Target, the ElaA protein from Actinomycetota: MVDPLHAAPPLGSGAAAARERRRPAAGGSRTIHRMVEVHQAGFAQLDPHTLYEVLRLRAEVFVVEQDCPYQDLDNRDVEPTALHVWSTGDGALLGYLRVLEEPDGTARIGRVVVRGAARGTGVVQRLMHAALAHIGARPSVLAAQAHLERFYARFGYRACGPGFDEDGIPHLPMRRDAD

Starting minibinder: SRAERRRRAVARVKDPNARKRALLRELEASLARFFAARARSNLGDAEQRRFREEWFREVQAELDAKMREHGLPTDP

This is the structural model for those sequences.
């Protein structure tokens, strides 16, 4: 079973594979973190231990769980305008996303990932709120797995081009206009 | 030499991005080797999953070693 919060990142751009929220089947079987915090940093301010944990999480989800056949490291994590956004609970990394700036000033959200035990607990929604606060009035884009279109629509994203297939998973480019 | 070791230590402190770039290069190289090996393989689904899981354990050890080489903790 594919959890929408596992969605693979797109090649050369970030995939946003998140479901707004999953209702826990047993009402408490998932890990519950009482102190969920959201953090953000540019590459220069990102400490090396946090980067290590983020890279480990991206590899675990994209390569191991999703069997993505592409190089996750696209040389954009180091860009001066890249923003790394991550969440923690009880000191453990729960989820992550990256915001890039395209040459025309458009923001790009990608590399959306959540640790398995934290899925369905609102982590991606918290990360998206932080990303959108940073993006502000700028237009922004993402490439979503097609089944997540309604999830990203809640943040103001709309389909903006033809869908495409990435390793058997349909994707849809989506855009949020300025304001 | 002692002077040389001192210069390397000072350079490490002055460029915090050097350690982060080393982590990125290590993982990038590991991923490249993994995808090359995967492209040559003819594994069934269960064997492919085991192959990915074994790669993940190996890369964690490699990244841990890189963290220790740069004097960084590997525990959360």
């Amino acid at each position: 079973m594919v959890d929408p919060l596992h969605a693979a990142p797109p090649l050369g751009s970030g995939a946003a594979a998140a479901r707004e929220r999953r209702r826990p089947a047993a009402g408490g079987s998932r890990t519950i973190h009482r102190m969920v915090e959201v953090h953000q940093a540019g590459f220069a301010q990102l400490d090396p231990h946090t980067l290590y944990e983020v890279l480990r999480l991206r590899a675990e989800v994209f390569v191991v769980e999703q069997d993505c056949p592409y190089q996750d490291l696209d040389n954009r994590d180091v860009e001066p305008t890249a923003l790394h956004v991550w969440s923690t609970g009880d000191g453990a990394l729960l989820g992550y996303l990256r915001v890039l700036e395209e040459p025309d000033g458009t923001a790009r959200i990608g590399r959306v990932v959540v640790r398995g035990a934290a899925r369905g607990t609102g982590v991606v929604q918290r990360l998206m709120h932080a990303a959108l606060a940073h993006i502000g009035a700028r237009p922004s884009v993402l490439a979503a797995q097609a089944h997540l279109e309604r999830f990203y629509a809640r943040f103001g994203y709309r389909a903006c081009g033809p869908g495409f297939d990435e390793d058997g998973i349909p994707h849809l480019p989506m855009r949020r206009d300025a304001d | 030499s002692r002077a040389e070791r001192r210069r390397r230590a000072v350079a490490r402190v002055k460029d915090p991005n050097a350690r982060k770039r080393a982590l990125l290069r290590e993982l990038e190289a590991s991923l490249a080797r993994f995808f090359a090996a995967r492209a040559r393989s003819n594994l069934g689904d269960a064997e492919q999953r085991r192959f990915r899981e074994e790669w993940f354990r190996e890369v964690q050890a490699e990244l841990d070693a890189k963290m220790r080489e740069h004097g960084l903790p590997t525990d959360p």

All structures and binding changes here are computed predictions, not measurements.

## Round 1: Positions 31 and 56

Q: Do Leu31→Val and Phe56→Glu together damage the binder's interface with the target?

A: Yes, predicted binding suffers greatly, and the starting design remains the template for further edits. In it, Leu31 rests against target Gln71 and Leu73, while Phe56 covers target Arg56, Ala59, Glu60 and Val64. The variant cannot be placed reliably. A carboxylate may be unwelcome on that partly nonpolar patch near Glu60, but either edit could be responsible.

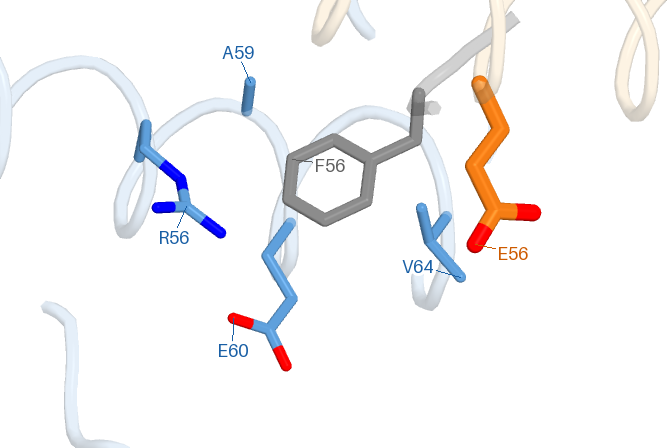
Phe56→Glu beside target Arg56, Ala59, Glu60 and Val64, with the old side chain gray, the new one orange and target residues blue. Each close-up shows one of several predicted models, with close polar atoms joined by dashes; the text goes by what most predictions agree on, which may be fewer bonds.

## Round 2: Position 60

Q: Does Gln60→Thr push the binder's affinity up or down?

A: Up, by a large predicted margin, and this becomes the template. In helix 3, Gln60 lies against target Arg56, whereas threonine only grazes Arg56 and nearby Tyr52. Binder Asp75 also loses its backbone hydrogen bond to target His49. These contacts do not explain the gain.

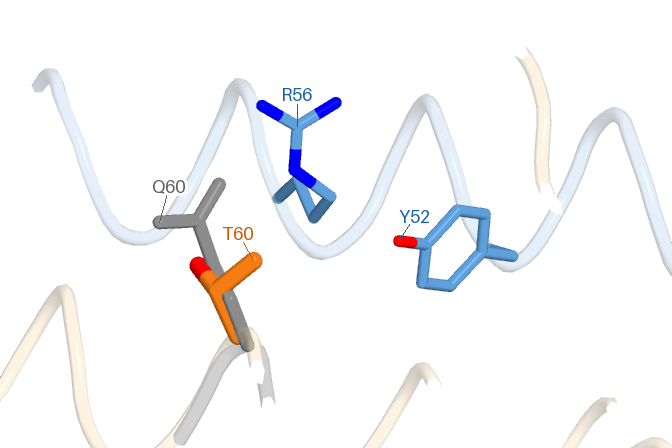
Gln60→Thr with target Tyr52 and Arg56.

## Round 3: Position 23

Q: Does Leu23→Tyr improve the binder's affinity?

A: No, predicted affinity drops sharply. Both side chains reach from helix 2 to target Tyr52, but the binder shifts position with tyrosine, suggesting that the larger ring fits poorly.

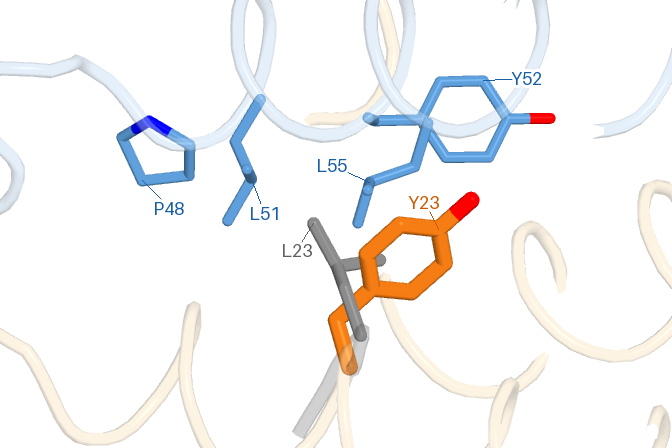
Leu23→Tyr with target Pro48, Leu51, Tyr52 and Leu55.

## Round 4: Position 23 again

Q: Should Leu23→Val be avoided?

A: Yes, modelled binding falls steeply. Valine loses steady contact with target Tyr52, and binder Met67 trades target His49 for Pro48. With tyrosine apparently too bulky and valine too short, the template keeps leucine.

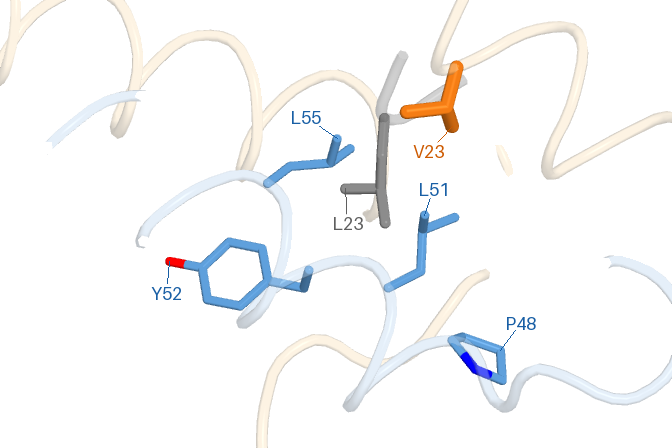
Leu23→Val with target Pro48, Leu51, Tyr52 and Leu55.

## Round 5: Positions 20 and 75

Q: Do Lys20→Ala and Asp75→Asn harm the interface?

A: Yes, binding is predicted to suffer badly, and no dependable bound arrangement emerges. In the template, Lys20 of helix 2 hydrogen-bonds to the backbone of target Phe43, Ala44 and Leu46 and lies against Phe43, Pro48 and Leu51. The binder's loop residue Asp75 has no stable partner. Removing the lysine is the likelier cause, though the pairing leaves this unproven.

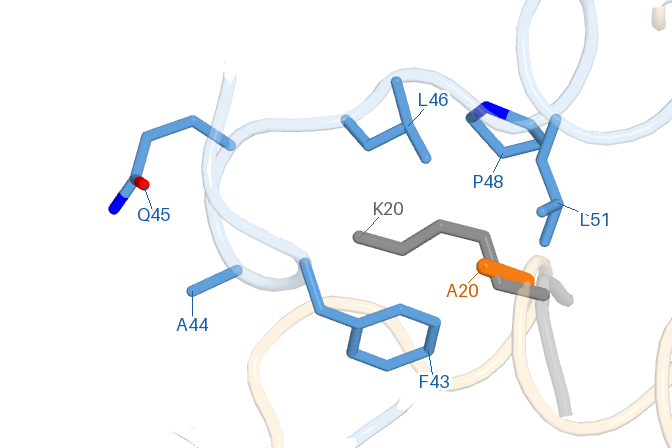
Lys20→Ala with target Phe43, Ala44, Leu46, Pro48 and Leu51.

## Round 6: Positions 21 and 35

Q: Which way do Arg21→Lys and Phe35→Arg move affinity?

A: Up, in the prediction, and both helix 2 edits join the template. Lys21 meets target Phe43 as arginine did. Arg35 keeps phenylalanine's contacts with target Pro69 and Tyr70 and adds a hydrogen bond to the Pro69 backbone. Binder Leu23 also gains target Leu51 and Leu55, and binder Leu31 gains target Val63. The new bond may help, but neither edit is tested alone.

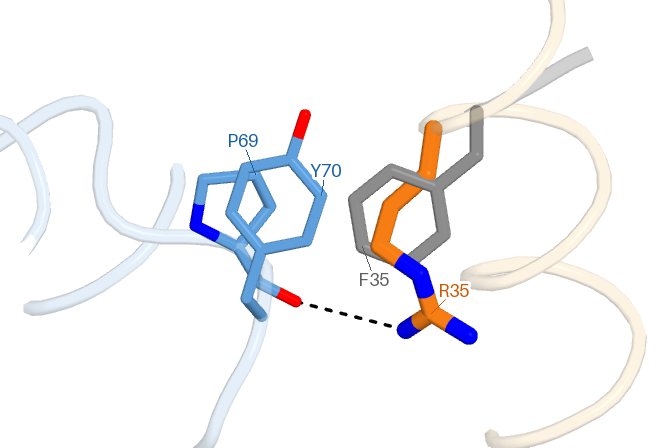
Phe35→Arg with target Pro69 and Tyr70.

## Round 7: Position 31

Q: Does Leu31→Lys strengthen binding?

A: No, computed affinity drops. This helix 2 position exchanges nonpolar contact with target Val63 and Leu73 for a salt bridge to Asp72, while binder Leu23 loses target Leu51 and Leu55. The charge pair seemingly cannot repay the lost packing.

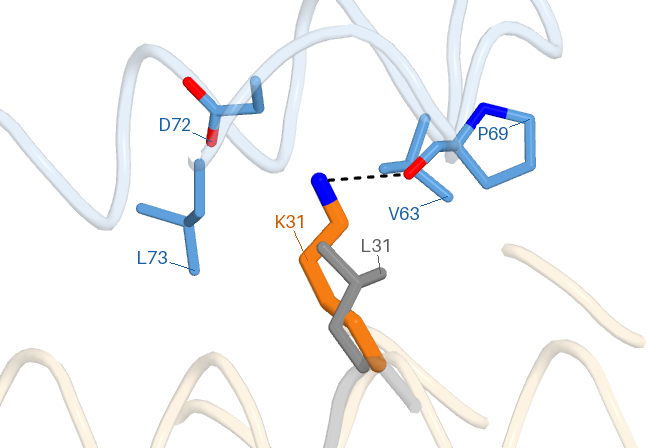
Leu31→Lys with target Val63, Pro69, Asp72 and Leu73.

## Round 8: Position 17

Q: Is Asn17→Ala an edit to avoid?

A: Yes, predicted binding drops. Asn17, in helix 2, leans on target Phe43, which alanine appears too small to reach. Other contacts rearrange too, with binder Leu23 losing target Leu55 and binder Arg19 gaining target Pro48, so the cause may not be purely local.

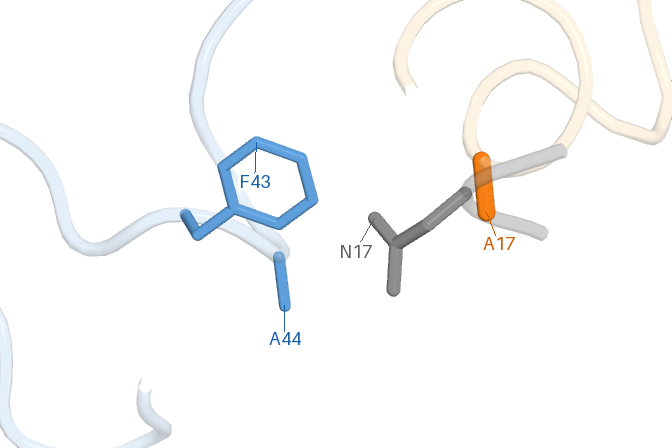
Asn17→Ala with target Phe43 and Ala44.

## Round 9: Position 63

Q: Does Leu63→Phe damage the interface?

A: Yes, binding is expected to suffer. Either side chain on helix 3 meets target Tyr52, so the contacts offer no clear reason. The rigid ring may simply fit less comfortably than leucine.

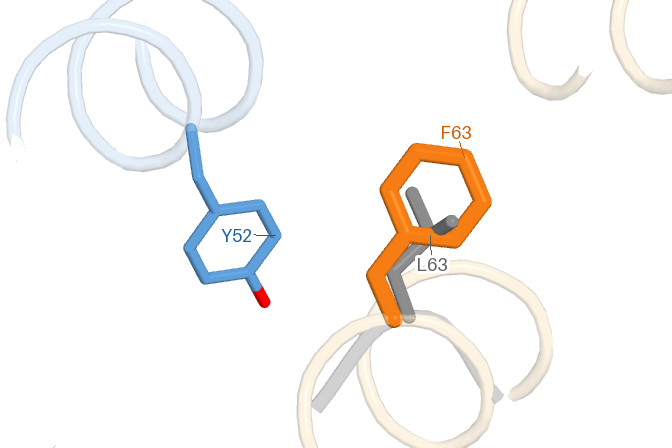
Leu63→Phe with target Tyr52.

## Round 10: Positions 20 and 38

Q: Do Lys20→Gln and Arg38→Leu raise or lower affinity?

A: They lower predicted affinity greatly. Glutamine retains contact with target Phe43, Pro48 and Leu51, but of lysine's backbone hydrogen bonds it keeps only that to Leu46. Further along helix 2, Leu38 gives up the salt bridge to target Asp67 and merely brushes Pro69 and Tyr70. Either polar loss could matter.

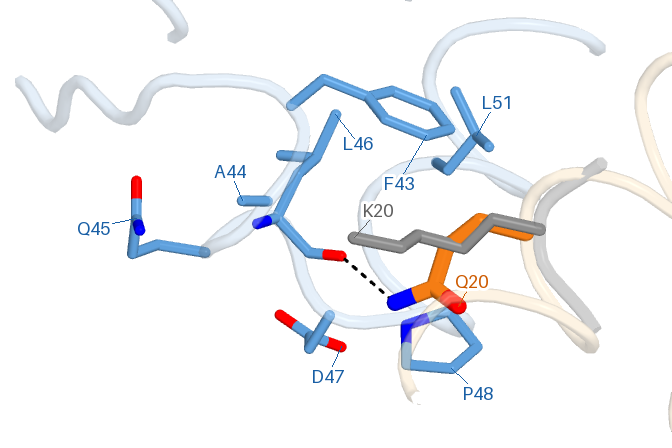
Lys20→Gln with target Phe43, Ala44, Leu46, Pro48 and Leu51.

## Round 11: Position 53

Q: Does Glu53→Leu improve affinity?

A: No, modelled affinity falls. Leucine on helix 3 settles against target Val64, which glutamate hardly reaches. However, binder Leu23 loses target Leu51 and Leu55, and binder Leu31 loses target Val63, which may outweigh the local gain.

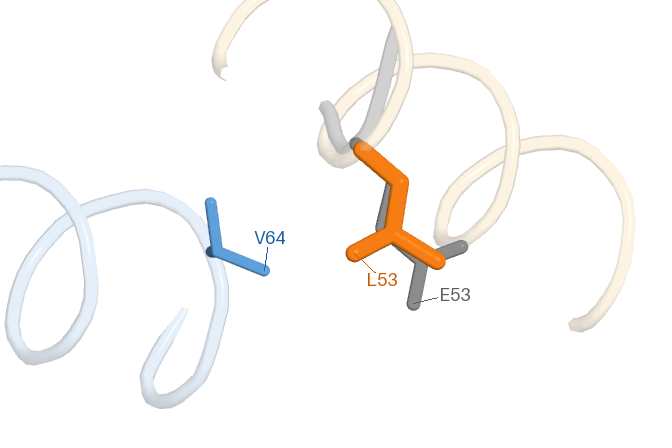
Glu53→Leu with target Val64.

## Round 12: Position 19

Q: Should a designer steer clear of Arg19→Val?

A: No, it boosts predicted binding and enters the template. Arg19, in helix 2, has no consistent target contact, and valine only skims target Pro48. Helix 1 now engages, however: binder Arg6 meets target His49 and forms a salt bridge with target Glu53, while binder Val10 meets Pro48. The benefit may therefore be indirect, and it comes despite some lost packing at binder Asn17 and Leu23.

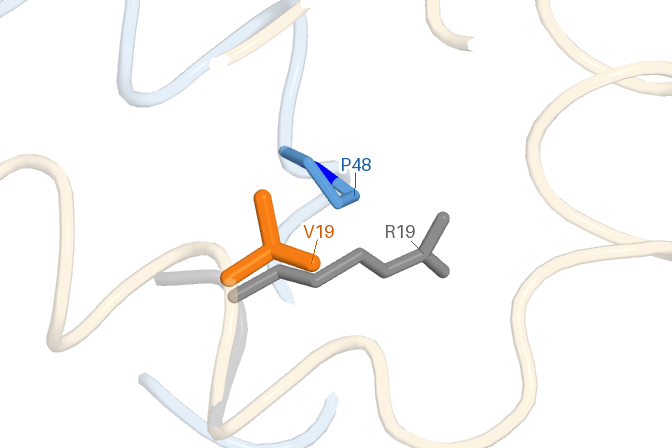
Arg19→Val with target Pro48.

## Round 13: Positions 17 and 60

Q: Do Asn17→Arg and Thr60→Glu weaken the interface?

A: No, predicted binding holds about level, and the template is unchanged. Arg17 lies against target Phe43, which asparagine now touches only lightly. Glu60 forms a salt bridge with target Arg56, where the template's threonine simply packs. The added interactions may be worth little, or the edits may offset each other.

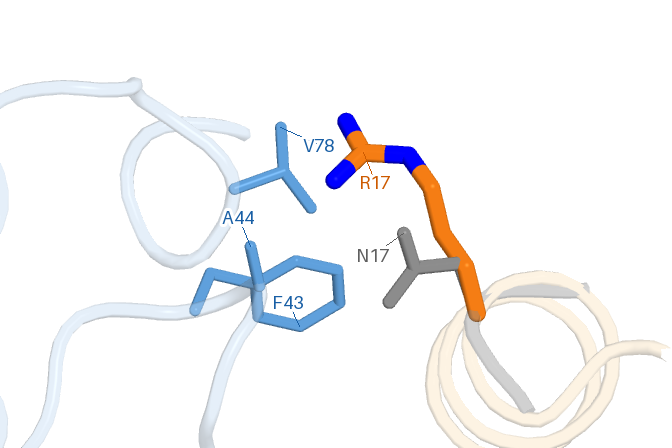
Asn17→Arg with target Phe43, Ala44 and Val78.

## Round 14: Position 34

Q: Does Phe34→Leu send affinity up or down?

A: Neither direction, the prediction suggests, so phenylalanine stays. Its ring on helix 2 rests on target Val63, while leucine makes only glancing contact with Val63 and Pro69. The ring's closer packing seems dispensable.

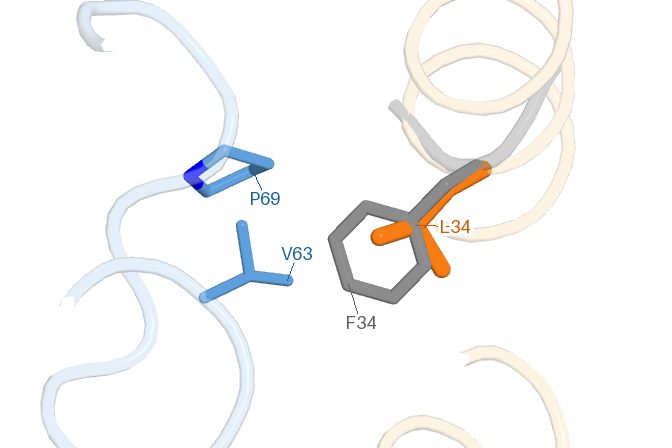
Phe34→Leu with target Val63 and Pro69.

## Round 15: Positions 38 and 48

Q: Do Arg38→Tyr and Gln48→Arg increase affinity?

A: No, computed affinity is steady, and neither is kept. Tyr38 replaces the salt bridge to target Asp67 with a hydrogen bond and sits against Asp67 and Pro69. On helix 3, Arg48 turns glutamine's faint contact with Asp67 into a salt bridge, possibly compensating.

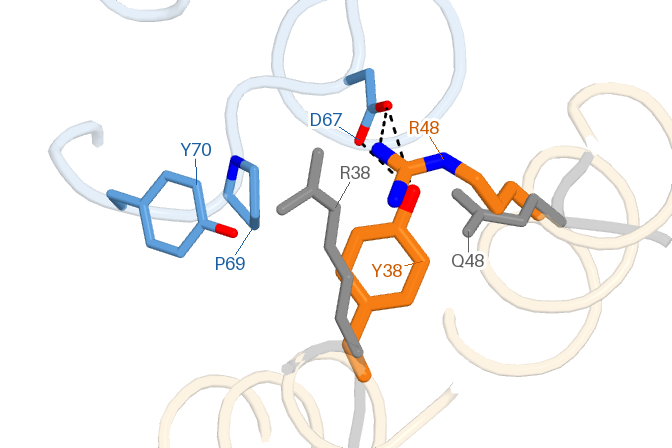
Arg38→Tyr and Gln48→Arg with target Asp67, Pro69 and Tyr70.

## Round 16: Position 17

Q: Should Asn17→Tyr be avoided?

A: Not necessarily; it is predicted to be neutral, and the template stands. Tyrosine lies against target Phe43 and Ala44, which asparagine only grazes, and binder Lys21 gains target Val78. More contact here brings no evident advantage.

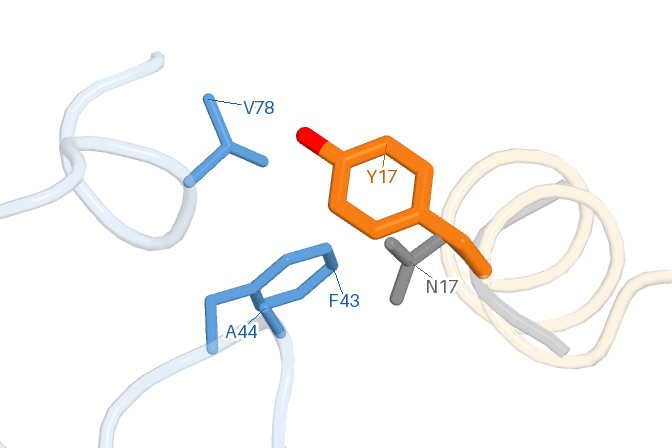
Asn17→Tyr with target Phe43, Ala44 and Val78.

## What the predictions favor

The best design overall carries Arg19→Val, Arg21→Lys, Phe35→Arg and Gln60→Thr. Its interface is modelled with confidence, and its predicted binding is far better than that of the starting design.

Final sequence: SRAERRRRAVARVKDPNAVKKALLRELEASLARFRAARARSNLGDAEQRRFREEWFREVTAELDAKMREHGLPTDP

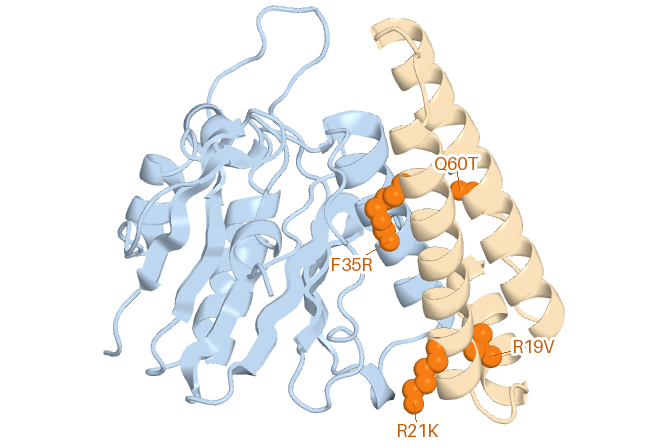
The final complex, with the target pale blue, the binder pale orange and side chains that differ from the start as orange spheres.

On binder helix 2, the predictions favor lysine at 20, donating hydrogen bonds to the target backbone at Phe43, Ala44 and Leu46, although its replacements appear only in paired edits. They favor leucines at 23 and 31, facing target Tyr52 and Leu73. Binder Leu24 and Leu27 extend this nonpolar surface but are untested.

On helix 3, the favored design sets aromatic Trp55 and Phe56 against the target helix around Ala59, with threonine at 60 and leucine at 63. Binder Arg38 and Arg52 supply positive charge to target Asp67. The predictions also favor Lys21 and Arg35 as a pair, and valine at 19, perhaps because it lets helix 1 engage.

Binder position 34 tolerates leucine, and position 17 tolerates tyrosine. The predictions argue against alanine at 17, tyrosine or valine at 23, lysine at 31, leucine at 53 and phenylalanine at 63, and they suggest caution in replacing Lys20 or Phe56.